# Editing a nanobody against a DUF2019 domain protein

The target is the DUF2019 domain-containing protein from *Cohnella faecalis*.

Target sequence: MRVIGADTLELVQKQINDFIDAAIQHGECTEIGNSKLGNKFYKKIMMSSEVIKSSEKGKEVFLELMKHPNISVRLWSASFAYQNNPIEAEQVLQDIIGIKKSLVSFTAEITLNELKSGRLLM

Starting nanobody, numbered sequentially along the chain: QVQLVESGGGLVQPRGSLRLSCAASGFPFNRYSMSWYRQAPGKEREMVSTIYSSDGSPNYSDSVKGRFTISRDNAKNTVYLHMNSLKPEDTAVYYCNAIGGLLGPWGQGTQVTVSS

Predicted complex (target, then binder):
Amino acid sequence: MRVIGADTLELVQKQINDFIDAAIQHGECTEIGNSKLGNKFYKKIMMSSEVIKSSEKGKEVFLELMKHPNISVRLWSASFAYQNNPIEAEQVLQDIIGIKKSLVSFTAEITLNELKSGRLLM
Amino acid sequence: QVQLVESGGGLVQPRGSLRLSCAASGFPFNRYSMSWYRQAPGKEREMVSTIYSSDGSPNYSDSVKGRFTISRDNAKNTVYLHMNSLKPEDTAVYYCNAIGGLLGPWGQGTQVTVSS
């Protein structure tokens, strides 16, 4: 009997959906410069990511989300995946860095540098 | 509880100078690269300058190279933007942030207005 496992999957799925939505909106706020709303979604990203990271399949979740069509979702997911999957995460960040005239792509550049140096731990 | 407080803005004549300050708290400031951004009315926010934590080297957008200087004081948890030869095009709200907003939230910014 694994009823607890089924409930845990539903709770984690809700957090995954919240993470995706918050990452998309945070990225949009970053590009347009809406700091107040962006700060709200930053908090939601951090809260949802903690739940995902503590789940049994959390590492697989971030690996899958690195393939998401939205660049902000890819940026956040790669950042969280870096510790356990540095080669794959670095490739995703490098692909994002190549996008011109985007604050999200500039953020990816700095984020990758900080991850590689060991200063940023996600 | 990351907090970034920008100050030093104001009204200035063309070719004038200003020094902006960004007081940071709630994180280990000396470990992180710091950037200045700006946003003019009706425009998207853009990067102005970055100072890397690793070696203190600066980076500047083409629009400000040779006119602006970024510096940091790790003892005071403060990053500065020295702005010289100001132009009306520099009119904007100026913001600082660590790791381009990924690490922490934005502050309120400081208004710089260069009269035409």

Every structure and every binding effect described here is a computed prediction; nothing was measured in a laboratory.

## 1. Ser53→Glu and Leu102→Phe

With Ser53→Glu in CDR2 and Leu102→Phe in CDR3, the binder is predicted to underperform the working design, here the starting nanobody, by a wide margin. That design stays in place. In it, Ser53 hydrogen-bonds to the target's Arg119, while Leu102 lies against the target's Trp76 and Thr111. The model finds no dependable placement for the variant, so its new contacts can't be read. An acid near Arg119 sounds reasonable on charge alone, and the old contacts don't explain the failure.

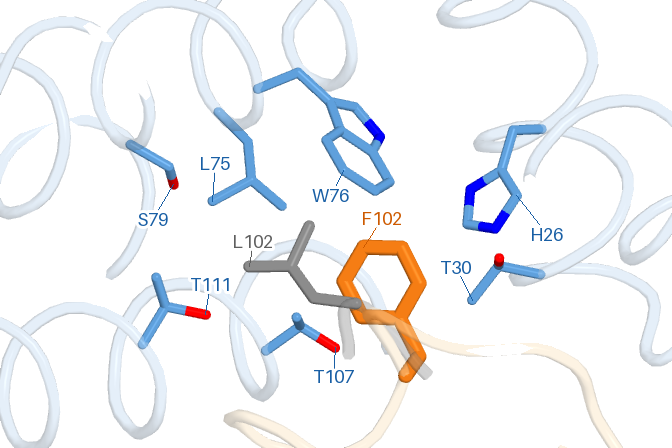
Leu102→Phe in close-up, with the old side chain gray, the new one orange and target residues including Trp76, Thr107 and Thr111 blue. Here and below, any dashes link polar atoms that lie close in one sampled model; some don't hold up in repeat predictions, and the text doesn't count them.

## 2. Ser35→Pro, Tyr52→Arg and Ser54→Arg

The Ser35→Pro, Tyr52→Arg, Ser54→Arg variant is predicted to lose a great deal of affinity, and none of its edits is kept. Ser35, in CDR1, has only slight contact with the target's Phe106. In CDR2, Tyr52 rests on the target's Ile110 and Ser54 just reaches Arg119. No reliable bound arrangement emerges for the variant. One possible reason is that Arg52 puts a charge where an aromatic ring had met oily Ile110, but three edits arrived together and the blame can't be divided.

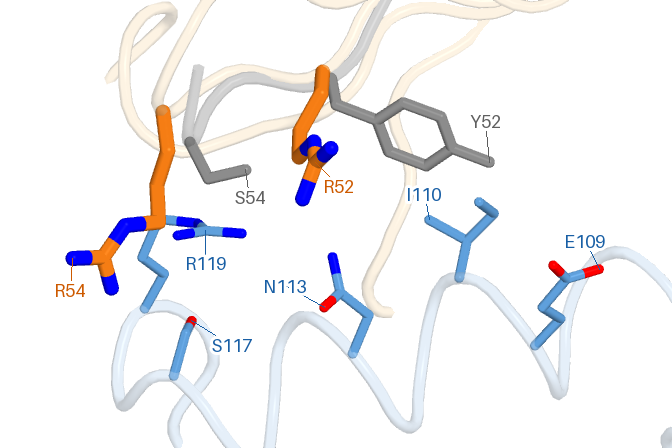
Tyr52→Arg and Ser54→Arg, laid onto the earlier design's pose, near the target's Ile110, Asn113 and Arg119.

## 3. Gly100→Tyr and Leu102→Phe

A quick pass on Gly100→Tyr with Leu102→Phe, both in CDR3, suggests that the pair would hurt binding badly. The working design is unchanged. Gly100 has no side chain and sits lightly near the target's Thr107; Leu102 again covers Trp76 and Thr111. The model can't place this variant with any certainty either. Tyr100 may simply be too bulky for a spot that held glycine, though Phe102 could share the responsibility.

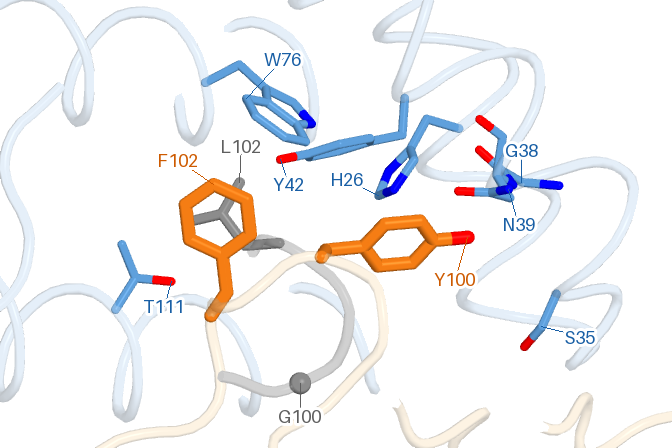
Gly100→Tyr and Leu102→Phe, with the target's Asn39, Tyr42, Trp76 and Thr111 among the residues drawn.

## 4. Ser35→Trp and Leu102→Ser

Next come Ser35→Trp in CDR1 and Leu102→Ser in CDR3: against the target, a large predicted regression from the working design, which carries on as before. Ser35 had little contact beyond a brush with the target's Phe106, whereas Leu102 supplied oily contact to Trp76 and Thr111. The variant's position on the target is left unresolved. A small, polar Ser102 probably can't replace leucine's contact with Trp76, but the much larger Trp35 may also contribute.

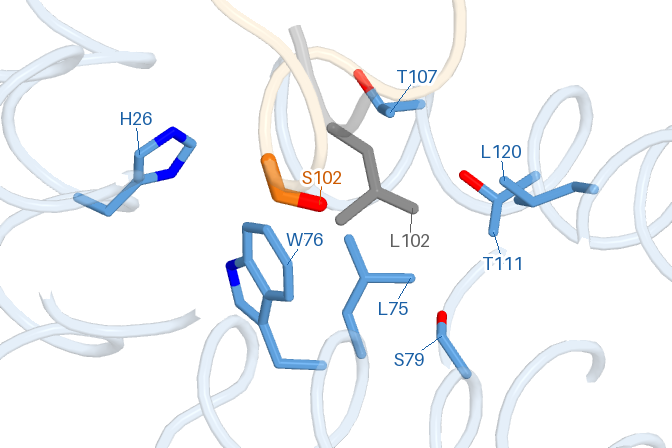
Leu102→Ser in close-up, with the target's Leu75, Trp76, Thr107 and Thr111 among its neighbors.

## 5. Ser35→Asp, Ile99→Leu and Gly104→Glu

The predicted consequence of Ser35→Asp in CDR1 with Ile99→Leu and Gly104→Glu in CDR3 is severely weakened binding. All three are dropped. Ile99 had touched four target residues: Ile110, Thr111, Glu114 and Leu120. Ser35 and Gly104 had only light contact, with the target's Phe106 and Tyr42 respectively. The variant has no trustworthy pose to compare. The two added negative charges may be poorly suited to those aromatic neighbors, although the effect of Leu99 can't be separated out.

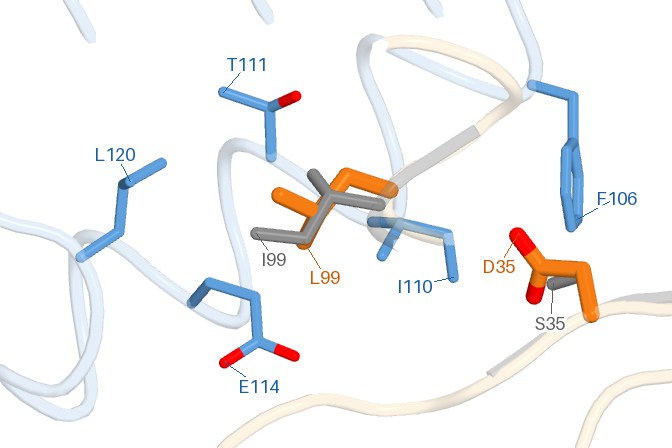
Ser35→Asp and Ile99→Leu, laid onto the earlier design's pose, near the target's Phe106, Ile110, Glu114 and Leu120.

## 6. Ile99→Val and Leu103→Phe

With Ile99→Val and Leu103→Phe, both in CDR3, the binder is predicted to outperform the working design, and both edits are carried forward. Val99 keeps the contacts with the target's Ile110, Thr111 and Glu114 but gives up Leu120. Phe103 picks up Leu120 instead, while its backbone still hydrogen-bonds to Tyr42. Elsewhere, the binder's Arg31 gains hydrogen bonds to the target's backbone at Gly118 and Arg119. The larger, oily Phe103 plausibly helps, but the two edits were not tested apart.

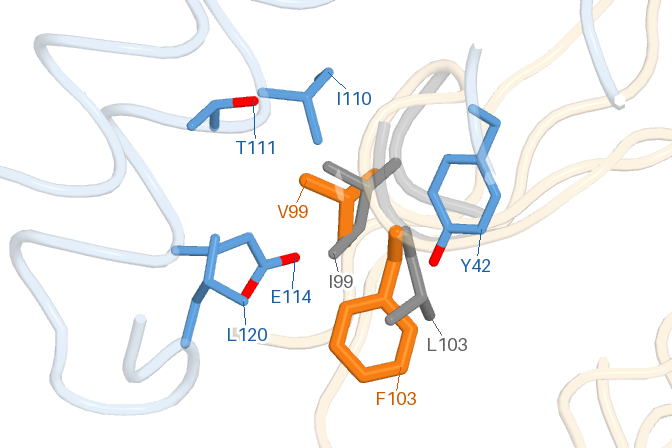
Ile99→Val and Leu103→Phe, with the target's Tyr42, Ile110, Thr111, Glu114 and Leu120.

## 7. Arg31→Asp and Leu102→Tyr

The Arg31→Asp, Leu102→Tyr variant is predicted to lose affinity heavily, so the design from variant 6 remains the working one. In CDR1, Arg31 had bonded to the target's backbone at Gly118 and Arg119; Asp31 has only faint contact with Glu114 and Arg119. In CDR3, Leu102 had covered Trp76 and Thr111, but Tyr102 ends up grazing Tyr42, Met46 and Met122. Weakened contacts at both positions fit the result, without showing which edit matters more.

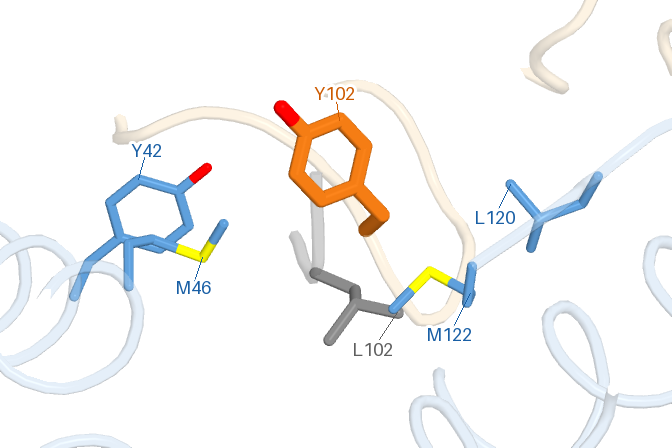
Leu102→Tyr, with the old binder laid onto the new pose, near the target's Tyr42, Met46, Leu120 and Met122.

## 8. Arg31→Asp and Tyr32→His

A quick pass on Arg31→Asp with Tyr32→His, neighbors in CDR1, suggests that the pair would help binding, and both join the working design. Asp31 now forms a salt bridge with the target's Arg119, a match of opposite charges. Tyr32 had rested on Leu120; His32 keeps that contact and adds a hydrogen bond to Glu114. There are costs: the binder's Tyr37 leaves the target's Phe106, and Ser53 loses a hydrogen bond to Glu114. The new polar pairings probably outweigh them, as a joint effect.

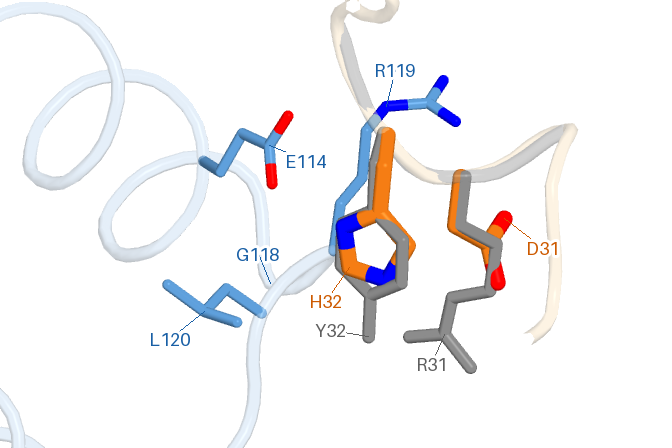
Arg31→Asp and Tyr32→His, beside the target's Glu114, Gly118, Arg119 and Leu120.

## 9. Ser33→Thr and Gly104→Phe

Next, Ser33→Thr in CDR1 and Gly104→Phe in CDR3: against the target, a large predicted regression from the working design, and neither edit is kept at this point. Thr33 gains contact with the target's Ile110 and retains its backbone hydrogen bond to Glu114, but loses the side chain's own bond there. Phe104 gives up Gly104's backbone hydrogen bond to Tyr42 and scarcely meets that residue. The lost hydrogen bonds may contribute, though the pair can't be untangled here.

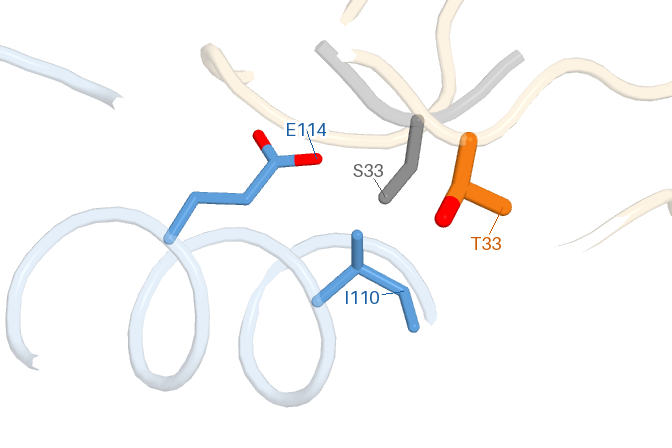
Ser33→Thr in close-up, with the target's Ile110 and Glu114.

## 10. Ser33→Thr, Leu102→Tyr and Gly104→Phe

The predicted consequence of Ser33→Thr, Leu102→Tyr and Gly104→Phe together is strengthened binding, and all three are carried forward. Thr33 now touches Ile110 while keeping both hydrogen bonds to Glu114. Tyr102 leaves Trp76 for a new set of target neighbors, among them His26, Thr30, Leu75 and Val104, and hydrogen-bonds to Glu31. Phe104 still adds little contact, but Phe103's backbone bonds to Tyr42.

Only Leu102→Tyr separates this variant from the previous one, so the difference between them belongs to Tyr102, at least alongside Thr33 and Phe104. Its ring and polar hydroxyl likely suit this mixed surface.

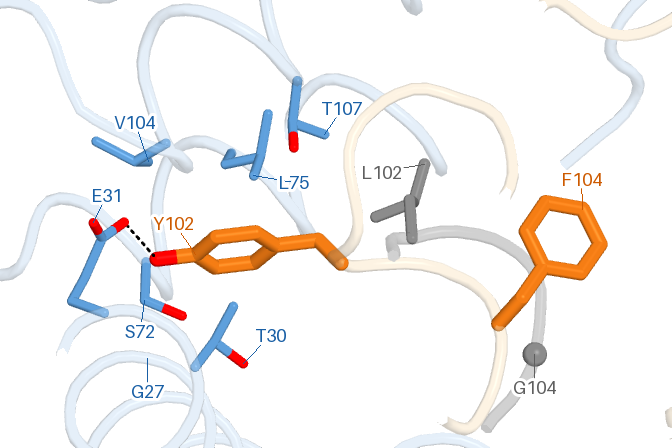
Leu102→Tyr and Gly104→Phe, near the target's Thr30, Glu31, Leu75, Val104 and Thr107.

## 11. Ser53→Asn and Tyr102→Phe

With Ser53→Asn in CDR2 and Tyr102→Phe in CDR3, the binder is predicted to underperform the working design by far, and both edits are dropped. Ser53 had hydrogen-bonded to the target's Glu114 and Arg119; Asn53 merely lies against Arg119. Phe102 keeps several oily contacts and adds Trp76, but the hydrogen bonds to His26 and Glu31 vanish. Phenylalanine lacks tyrosine's hydroxyl, a likely part of the loss. The whole binder also shifts, so the two effects can't be separated.

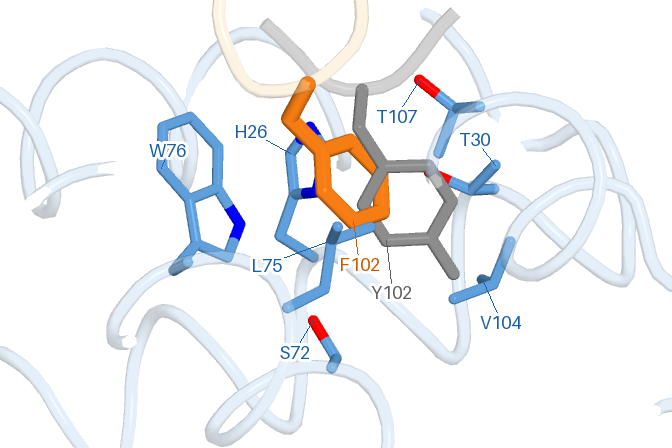
Tyr102→Phe, with the target's His26, Thr30, Leu75, Trp76 and Thr107 among the residues drawn.

## 12. His32→Phe, Tyr102→Met and Phe103→Arg

The His32→Phe, Tyr102→Met, Phe103→Arg variant is predicted to lose affinity on a large scale, and the working design stands. In CDR1, Phe32 loses the hydrogen bond to the target's Glu114 and the contact with Leu120. In CDR3, Met102 reaches only Trp76 and Met122, without tyrosine's hydrogen bonds. Phe103 had been surrounded by Leu75, Trp76, Ser79, Thr107, Thr111 and Met122; Arg103 keeps faint traces of that. A charge is probably a poor fit among these mostly uncharged, partly oily neighbors, though all three sites lose contacts.

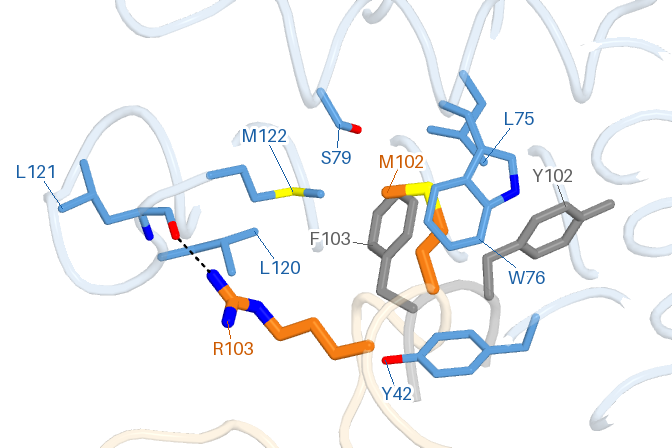
Tyr102→Met and Phe103→Arg, near the target's Tyr42, Leu75, Trp76, Ser79 and Met122.

## 13. Thr33→Arg, Ser54→Ala and Gly100→Lys

A quick pass on Thr33→Arg in CDR1, Ser54→Ala in CDR2 and Gly100→Lys in CDR3 suggests that the set would hurt binding badly. None is adopted. Thr33 had contacted the target's Ile110 and made two hydrogen bonds to Glu114. Ser54 sat at the edge of Arg119, and Gly100 skimmed Leu103, Phe106 and Thr107. The variant's bound position is too uncertain to interpret. Arg33 might have been expected to attract Glu114, so charge there doesn't explain the outcome; the added bulk at positions 33 and 100 may.

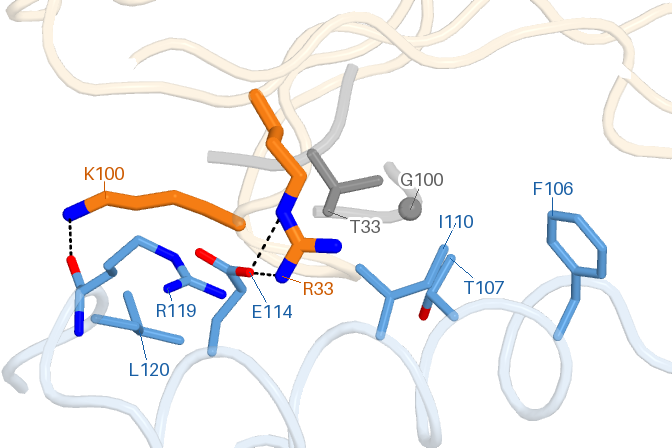
Thr33→Arg and Gly100→Lys, with the target's Phe106, Thr107, Ile110 and Glu114 among the residues drawn.

## 14. Phe103→Thr and Pro105→Ile

Next, Phe103→Thr and Pro105→Ile, both in CDR3: against the target, another large predicted regression from the working design, which is retained. Phe103 is the loop's broad oily contact, touching Leu75, Trp76, Thr111 and Met122 among others, while Pro105 rests on Tyr42. No firm placement is available for the variant. Thr103 is likely too small to fill phenylalanine's role, but the part played by Ile105 remains unknown.

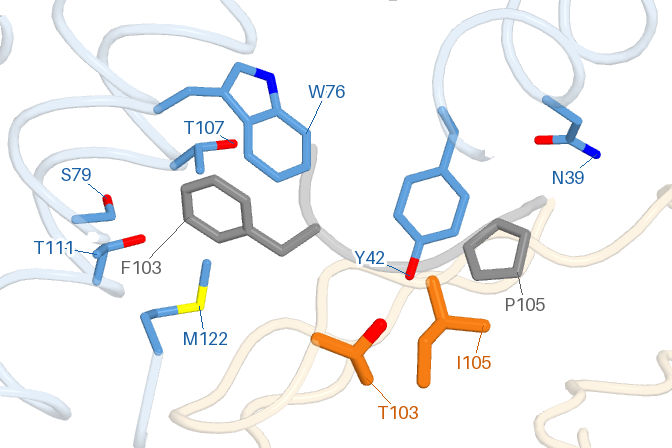
Phe103→Thr and Pro105→Ile, laid onto the earlier design's pose, near the target's Tyr42, Trp76, Thr111 and Met122.

## 15. Val99→His and Phe103→Trp

The predicted consequence of Val99→His and Phe103→Trp, again both in CDR3, is greatly weakened binding, and the working design keeps Val99 and Phe103. Trp103 holds many of the old contacts and even gains a hydrogen bond to the target's Thr111, but loses Leu75 and Thr107. His99 gains a backbone hydrogen bond to Thr107 and gives up Thr111. Meanwhile, the binder's Tyr102 loses its hydrogen bonds to His26 and Glu31. The larger Trp103 may disturb its neighbor, though His99 could also be involved.

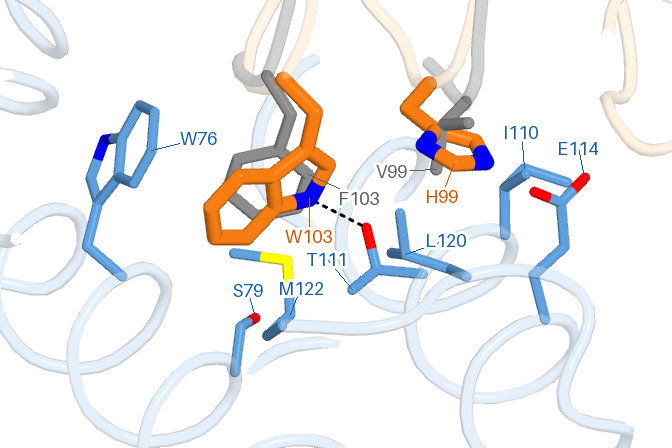
Val99→His and Phe103→Trp, near the target's Trp76, Ile110, Thr111 and Met122.

## 16. Tyr52→His and Ser54→Asp

With Tyr52→His and Ser54→Asp, both in CDR2, the binder is predicted to perform about like the working design, and the edits are not carried forward. His52 has a looser hold on the target's Ile110 than Tyr52 did. Asp54 adds slight contact with Asn113 and stays near Arg119. These changes involve few contacts, which may be why little changes overall, although a small loss and a small gain could also cancel.

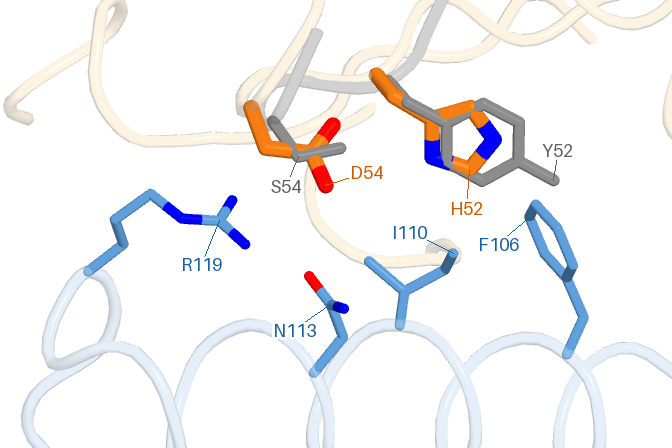
Tyr52→His and Ser54→Asp, beside the target's Phe106, Ile110, Asn113 and Arg119.

## The overall best

The best design overall is variant 10, predicted to bind far better than the starting nanobody. It carries Asp31, His32, Thr33, Val99, Tyr102, Phe103 and Phe104.

Final sequence: QVQLVESGGGLVQPRGSLRLSCAASGFPFNDHTMSWYRQAPGKEREMVSTIYSSDGSPNYSDSVKGRFTISRDNAKNTVYLHMNSLKPEDTAVYYCNAVGGYFFPWGQGTQVTVSS

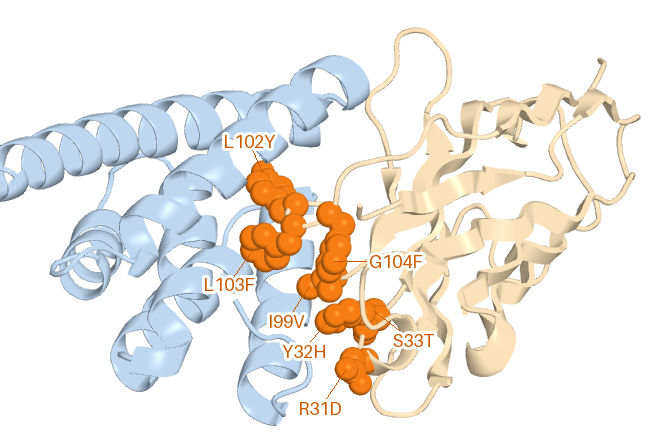
The whole final complex, with the target pale blue, the binder pale orange and the side chains that differ from the start shown as orange spheres.

## What this target wants from a binder

The predictions favor a CDR3 centered on Tyr102 and Phe103. Position 102 wants an aromatic ring with a hydroxyl, able to reach the target's Glu31. Even so, Tyr102 did poorly in an earlier setting, so its value depends on its surroundings. Position 103 wants phenylalanine's oily bulk beside Leu75, Trp76 and Met122; variants with arginine, threonine or tryptophan there all fared worse, each with other edits present.

In CDR1, the predictions favor Asp31 near Arg119, His32 near Glu114 and Leu120, and a small hydroxyl residue at 33 to bond with Glu114. Ser53 in CDR2 bridges Glu114 and Arg119, and neither glutamate nor asparagine matched it in combination. Val99 suits the patch around Ile110 and Thr111.

It seems wise to avoid bulk or charge at Ser35 and Gly100, though those edits were never tested alone. Positions 52 and 54 look more forgiving: histidine and aspartate together were tolerated, while a pair of arginines came with a large predicted loss. The framework residues Gln39, Arg45 and Trp106, which hydrogen-bond to the target around Ile32 to Asn39, were never varied, so keeping them is the cautious choice.